Mutating a minibinder against a putative flavodoxin from Aerococcus

Target sequence: MKICIVYSSLRGNTEAAAFILASFLEDLGLSHQLVGADAYDYETLLEADGLAIGSYTYGNHAEIPEELLDLYEDLPDFIQANPKLKQALAVFGSGDRDYPIYAKAVDDFAEIIEKSGGHLLAARVKIDGYPDYDEEIAGLAAIAQAFLKIERENKK

Starting binder sequence: MLLSEEELPDFLDSRRGRPLHYILRYMLRQHGGDPEALAAAADDRSFDSFLNAFDRVFGGDARNDPERRAALRADFVRIVRAAQ

Co-folded model of the target and the binder:
Amino acid sequence: MKICIVYSSLRGNTEAAAFILASFLEDLGLSHQLVGADAYDYETLLEADGLAIGSYTYGNHAEIPEELLDLYEDLPDFIQANPKLKQALAVFGSGDRDYPIYAKAVDDFAEIIEKSGGHLLAARVKIDGYPDYDEEIAGLAAIAQAFLKIERENKK
Amino acid sequence: MLLSEEELPDFLDSRRGRPLHYILRYMLRQHGGDPEALAAAADDRSFDSFLNAFDRVFGGDARNDPERRAALRADFVRIVRAAQ
Repeated sequence: MKICIVYSSLRGNTEAAAFILASFLEDLGLSHQLVGADAYDYETLLEADGLAIGSYTYGNHAEIPEELLDLYEDLPDFIQANPKLKQALAVFGSGDRDYPIYAKAVDDFAEIIEKSGGHLLAARVKIDGYPDYDEEIAGLAAIAQAFLKIERENKK
Repeated sequence: MLLSEEELPDFLDSRRGRPLHYILRYMLRQHGGDPEALAAAADDRSFDSFLNAFDRVFGGDARNDPERRAALRADFVRIVRAAQ
């Protein structure tokens, strides 16, 4: 199973979460690749058996970062072209609870996934600033465990 | 804020240091668990990822400060060893 972690990060908060998730996948022996949104590569994503999307939320209108808009728009076709992903999708990302709309980009990605026939394999993970709360780290660990469960089921 | 060789392990195990600890251990594993191999890779992207995490923990803007960036690069092997 090849898991792709695609992320965008403005202040390093979502990047830290992506590295924590990658650390948990490494500990479980799951094959994975970290992909920054600036190095986004369609062929890498086509080869993926699982996809985790890390997005920060931009501005007072709670927008998806510009560098992730192509992924957001491509997800419906991408899931249809690779039906294995329908059950192997995860979303996480940082926001700031001091803003009126908290981590909405995470919800936007979850919504387009559901509209495209996909399903989140674990609860989406919203991070308030830097990912140092136990529940945030546990959420990332739960995503990694959910990928392990899929890999074990695929071996049956 | 400079942490001594004695303070680094306790800090990396703390709540505030733990995300940096995960990042450093992950980077180490990608280089065979060898701190010198990680440091010698001289991969600017990997070092920038470390600096992003460092700045979140300690404050400041080491990523964009050439003197502080150079000091942290010179100290990087010591910091990575503390994460083992």

All structures here were modeled, and every effect on binding is a prediction drawn from them, not a measurement.

1. When L20→I/Y22→F/V57→A was introduced into the starting binder, the predicted verdict for binding was improvement. In binder helix 2, F22 kept the tyrosine's packing against target I20, F24 and I137, a nonpolar patch suited to phenylalanine, but no longer reached S23. Binder position 20 lost its backbone hydrogen bond to target Y130, while binder R16 gained one. In helix 4, A57 still rested on Y130, and R56 lost a hydrogen bond to target N13. No single mutation could be credited. All three were kept, and this design became the reference for comparison.

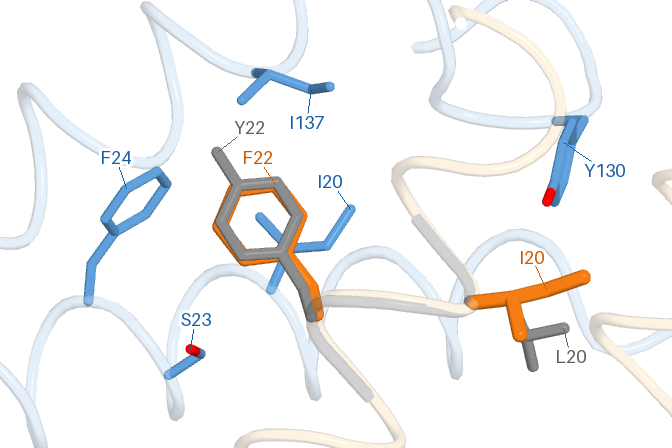
Y22→F and L20→I near target I20, S23, F24, Y130 and I137, with old side chains gray, new ones orange and target residues blue. Throughout, dashed lines are the polar contacts of just the one model drawn; the text counts only contacts that most of the models share.

2. R29→Y came out as likely to bind far more loosely than the reference. The helix 2 arginine had lain against target E26 and formed a salt bridge with D27. Tyrosine hydrogen-bonded to E26 but gave up that bridge, and another between binder R45 and target D38 also disappeared. A neutral ring seemed a poor substitute beside these acidic residues.

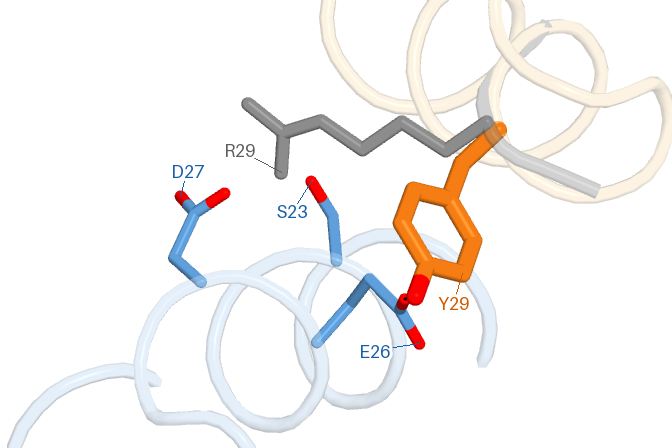
R29→Y beside target S23, E26 and D27.

3. R15→E/R18→H/Y26→R against the reference gave a large predicted binding advantage to the reference. The variant could not be placed reliably, so its contacts were unknown. In the reference, binder R15 and R18 paired with target D132 and D134, and Y26 lay across a target helix and strand. Losing the favorable charges or the ring could each have hurt.

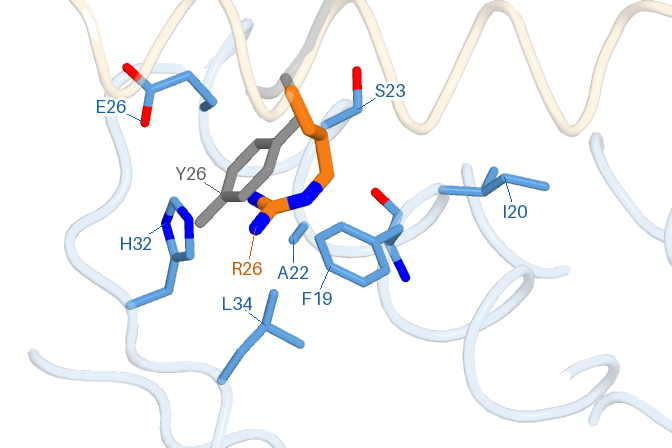
Y26→R, laid onto the earlier design's pose, near target F19, A22, S23, H32 and L34.

4. For the F22→R/I23→Q/Y26→W variant, computed affinity fell sharply. Again, no trustworthy binding arrangement emerged. Binder F22 had covered target I20, F24 and I137, and binder I23 had covered target A16 and F19. Charged and polar groups plausibly suited these greasy surfaces badly, although their effect could not be separated from the larger ring at position 26.

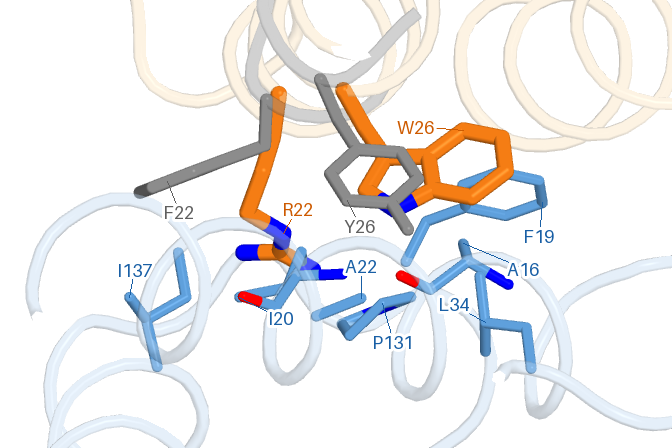
Y26→W and F22→R, laid onto the earlier design's pose, near target F19, I20, A22, L34 and I137.

5. Against the reference, R56→L was predicted to make a better binder. The helix 4 arginine had touched target N13 and Y130. Leucine kept both and added the loop residues R11 and G12, although binder N52 lost contact with G12. A compact nonpolar side chain probably fitted here more snugly, and it removed a positive charge near target R11. This design became the reference.

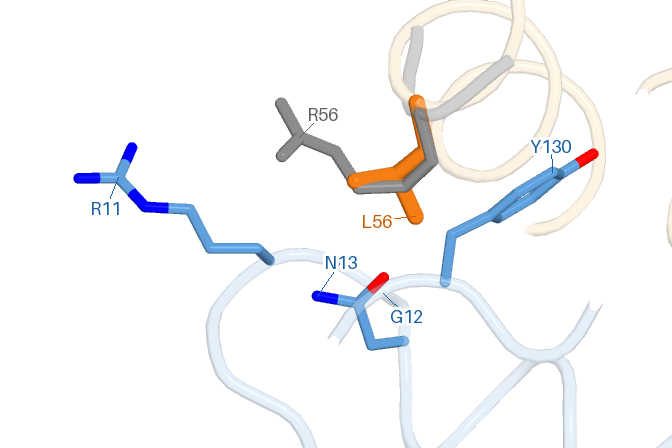
R56→L among target R11, G12, N13 and Y130.

6. With R29→N introduced, the computed verdict for binding was impairment. Asparagine still touched target E26 but, being short and neutral, could not replace the salt bridge to D27. Binder P19 also lost contact with target P131. As with tyrosine, the missing charge pair was a likely cost.

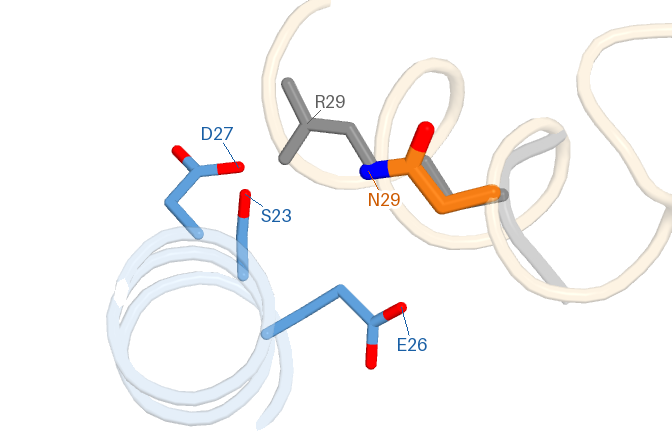
R29→N beside target S23, E26 and D27.

7. R15→K/R29→K/R63→E was modeled as a looser binder than the reference. Both lysines preserved the arginines' contacts, including salt bridges from position 15 to target D132 and from position 29 to target D27. In a binder loop, E63 removed a like-charge encounter with target R11 but found no lasting partner. These contacts did not explain the decline.

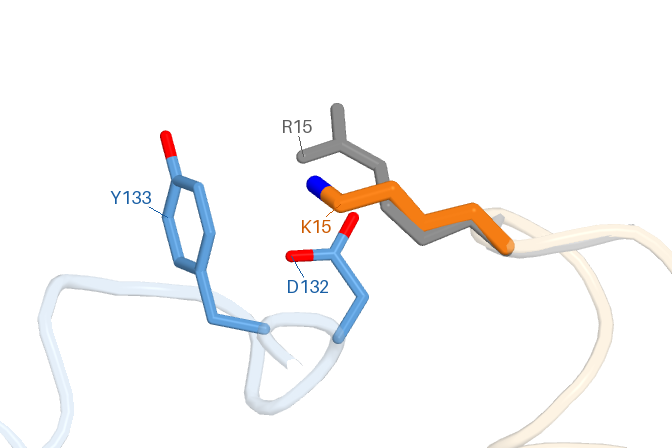
R15→K beside target D132 and Y133.

8. Comparing R15→F/Y26→F/A53→Y with the reference, predicted binding strongly favored the reference. The model found no dependable placement for the variant. The mutations removed the charge that paired with target D132 and the hydroxyl suited to bonding with target H32. They also put a large ring where binder A53 had only grazed target Y130. Any of these could have contributed.

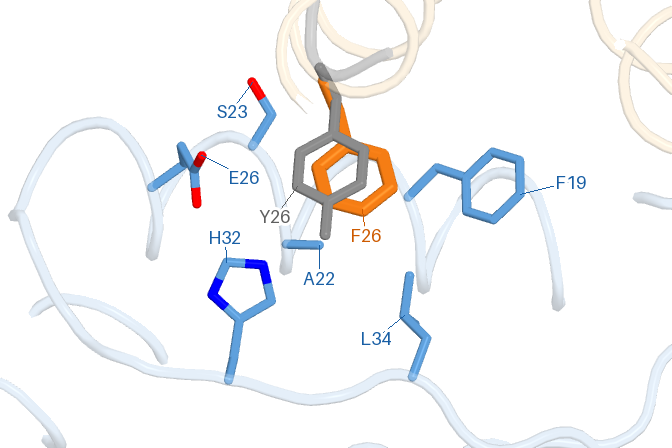
Y26→F near target F19, A22, S23, E26, H32 and L34.

9. For the L56→F variant, expected affinity dropped steeply. Phenylalanine touched target Y130 and D132 but abandoned R11, G12 and N13. Although binder A53 gained packing on Y130, binder R16 lost its backbone hydrogen bond and packing there, along with its salt bridge to D132. The ring appeared to leave leucine's niche and intrude on R16's partners.

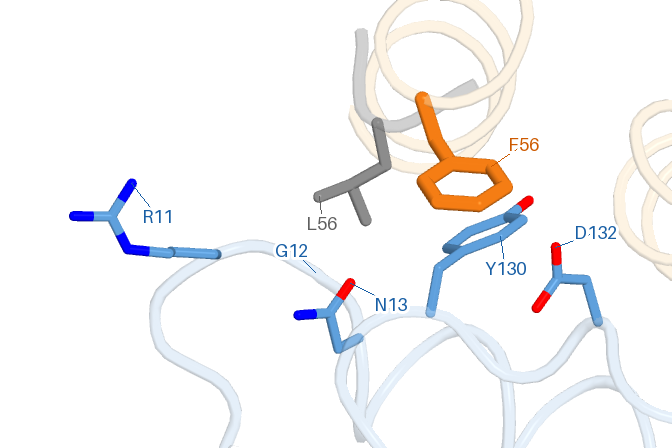
L56→F among target R11, G12, N13, Y130 and D132.

10. Relative to the reference, F22→Y/Y26→W/L56→Y was predicted to make a much poorer binder. Binder Y22 regained contact with target S23, while W26 kept a hydrogen bond to target H32 but lost E26. Binder Y56 touched only target Y130, and R16 shed the same interactions as in design 9. That echo suggested trouble with a ring at position 56, without clearing the other mutations.

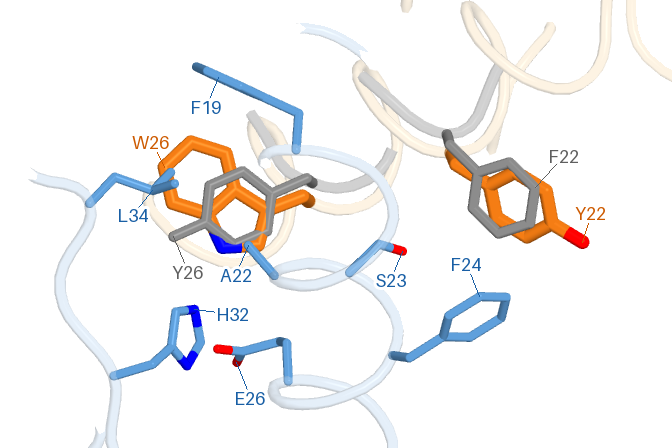
Y26→W and F22→Y near target F19, S23, F24, E26, H32 and L34.

11. When Y26→F was introduced alone, the predicted verdict was severe impairment. The ring still lay against target F19, A22, S23, E26, H32 and L34, but the hydrogen bond to H32 went with the hydroxyl. Binder P19 and M27 also lost packing on target P131 and F19, respectively. The hydroxyl probably helped hold helix 2 in position, something the ring alone could not do.

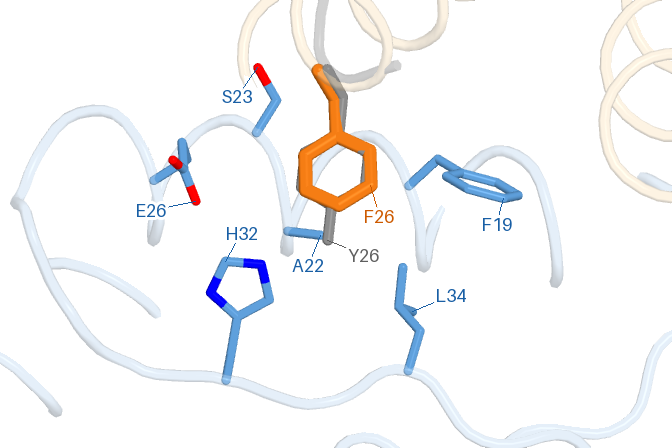
Y26→F against target F19, A22, S23, E26, H32 and L34.

12. I20→Q emerged as likely to bind much more loosely than the reference. Either side chain only brushed target Y130, so direct contact explained little. Nearby, however, binder R16 lost packing on Y130 and binder P19 lost target P131. A nonpolar residue at binder position 20 may have supported these neighbors.

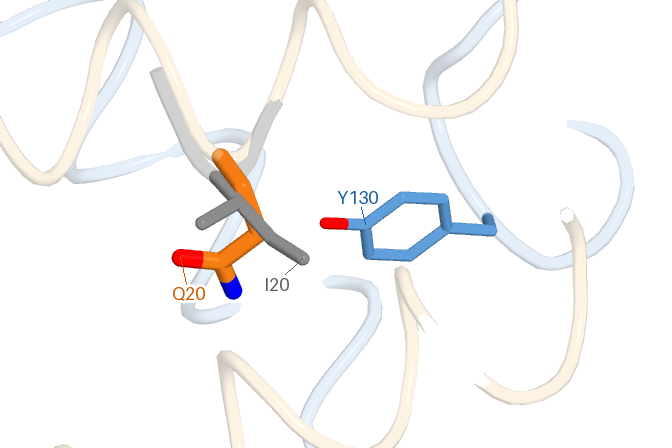
I20→Q near target Y130.

13. F54→Y against the reference gave the predicted binding advantage to the variant. Neither ring at this helix 4 position made persistent contact with the target. Binder R63, however, gained a hydrogen bond to the backbone of target R11. The benefit was presumably indirect, perhaps through a shift in the loop carrying R63. This design became the reference.

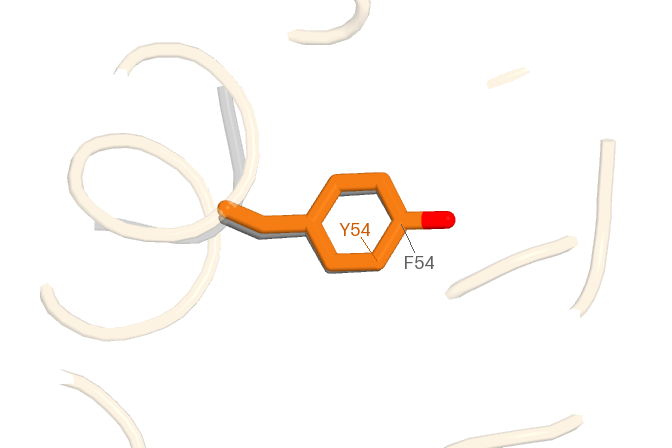
F54→Y, with no target residue close enough to be drawn.

14. For the S49→G variant, modeled affinity fell a long way. The helix 4 serine had hydrogen-bonded to target E15 and nestled against F19, whereas glycine scarcely reached either. Binder N52 picked up a bond to E15, but binder P19 and M27 lost packing on target I20 and F19. Removing the hydroxyl probably cost an anchor, and glycine may also have loosened the helix.

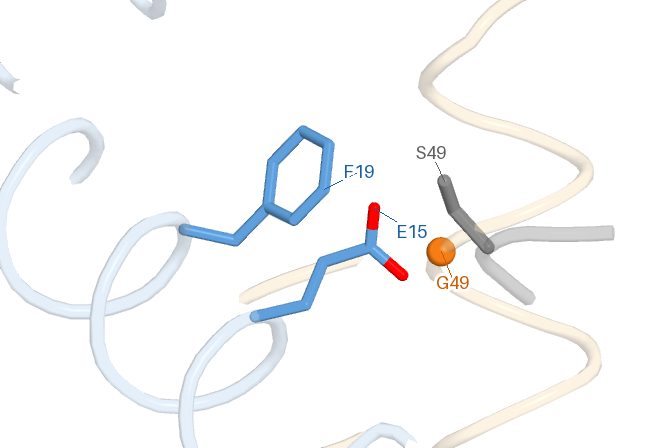
S49→G beside target E15 and F19.

15. Against the reference, R16→M was expected to yield a poorer binder. Methionine preserved this helix 2 position's backbone hydrogen bond and packing with target Y130, but could not form the salt bridge to D132. Binder R63 also lost its bond to target R11. Length without charge appeared insufficient.

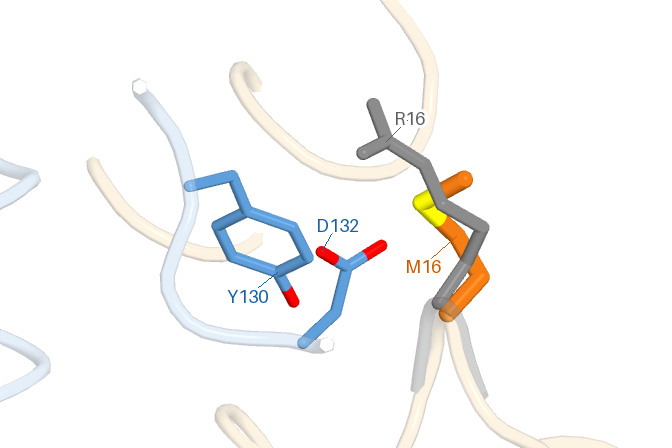
R16→M beside target Y130 and D132.

16. With R16→N in place, the computed verdict was impaired binding. The backbone hydrogen bond to target Y130, which needs no particular side chain, survived. The short amide lost both the packing on Y130 and the bridge to D132, and binder P19 lost contact with target I20.

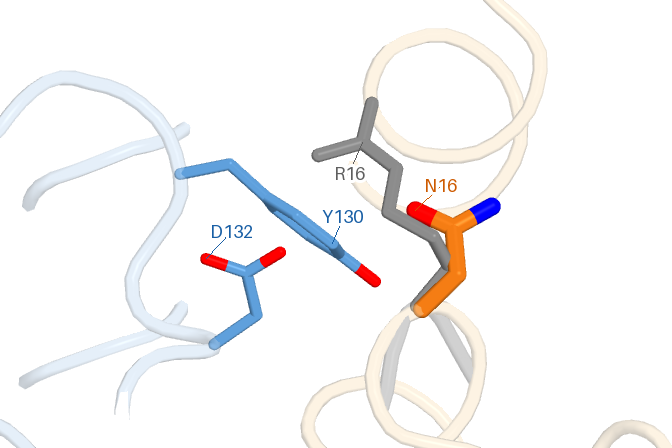
R16→N beside target Y130 and D132.

17. R16→K was modeled as binding more loosely than the reference. Despite its positive charge, lysine kept only the backbone bond to target Y130. All the replacements at this position had lost the D132 salt bridge, suggesting that arginine's reach and broad, flat guanidinium group mattered as well as its charge.

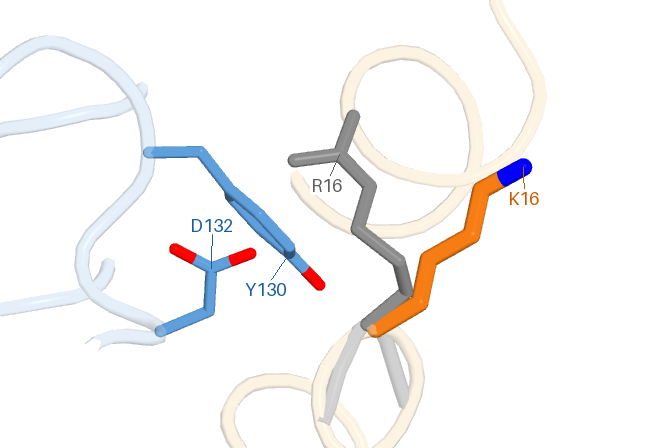
R16→K beside target Y130 and D132.

The best overall was design 13, carrying L20→I/Y22→F/F54→Y/R56→L/V57→A. It was predicted to bind far better than the starting binder, with a confidently modeled interface.

Final binder sequence: MLLSEEELPDFLDSRRGRPIHFILRYMLRQHGGDPEALAAAADDRSFDSFLNAYDLAFGGDARNDPERRAALRADFVRIVRAAQ

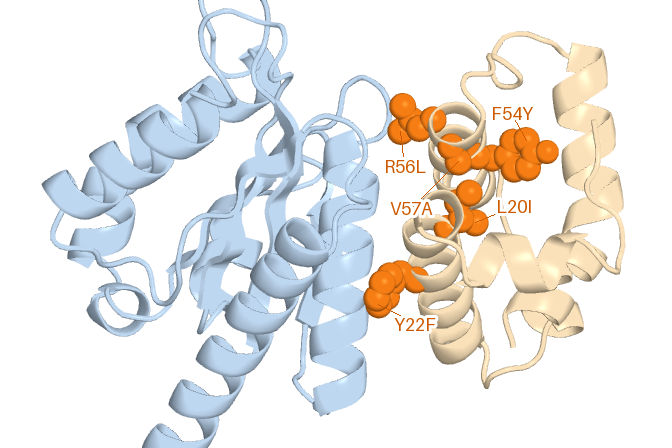
The final complex, with the target pale blue, the binder pale orange and side chains that differ from the start shown as orange spheres.

For this target, the predictions favored a nonpolar center on binder helix 2, flanked by positive charges. Binder P19, F22, I23 and M27 covered a surface that included target A16, F19, I20, F24 and I137. Binder Y26 supplied both a packing ring and a hydrogen bond to target H32. Binder R15, R16 and R18 met the acidic D132 and D134, while R29 paired with target D27. Single mutations supported arginine at positions 16 and 29, whereas positions 15, 18, 22 and 23 were only tested in combinations.

On binder helix 4, the models favored serine at 49 for target E15, and leucine at 56 between target R11, G12, N13 and Y130. Isoleucine at 20 and tyrosine at 54 appeared to help indirectly. The predictions argued against aromatic rings at 56, glutamine at 20, glycine at 49, removing the hydroxyl at 26, and giving up the salt bridges at 16 and 29.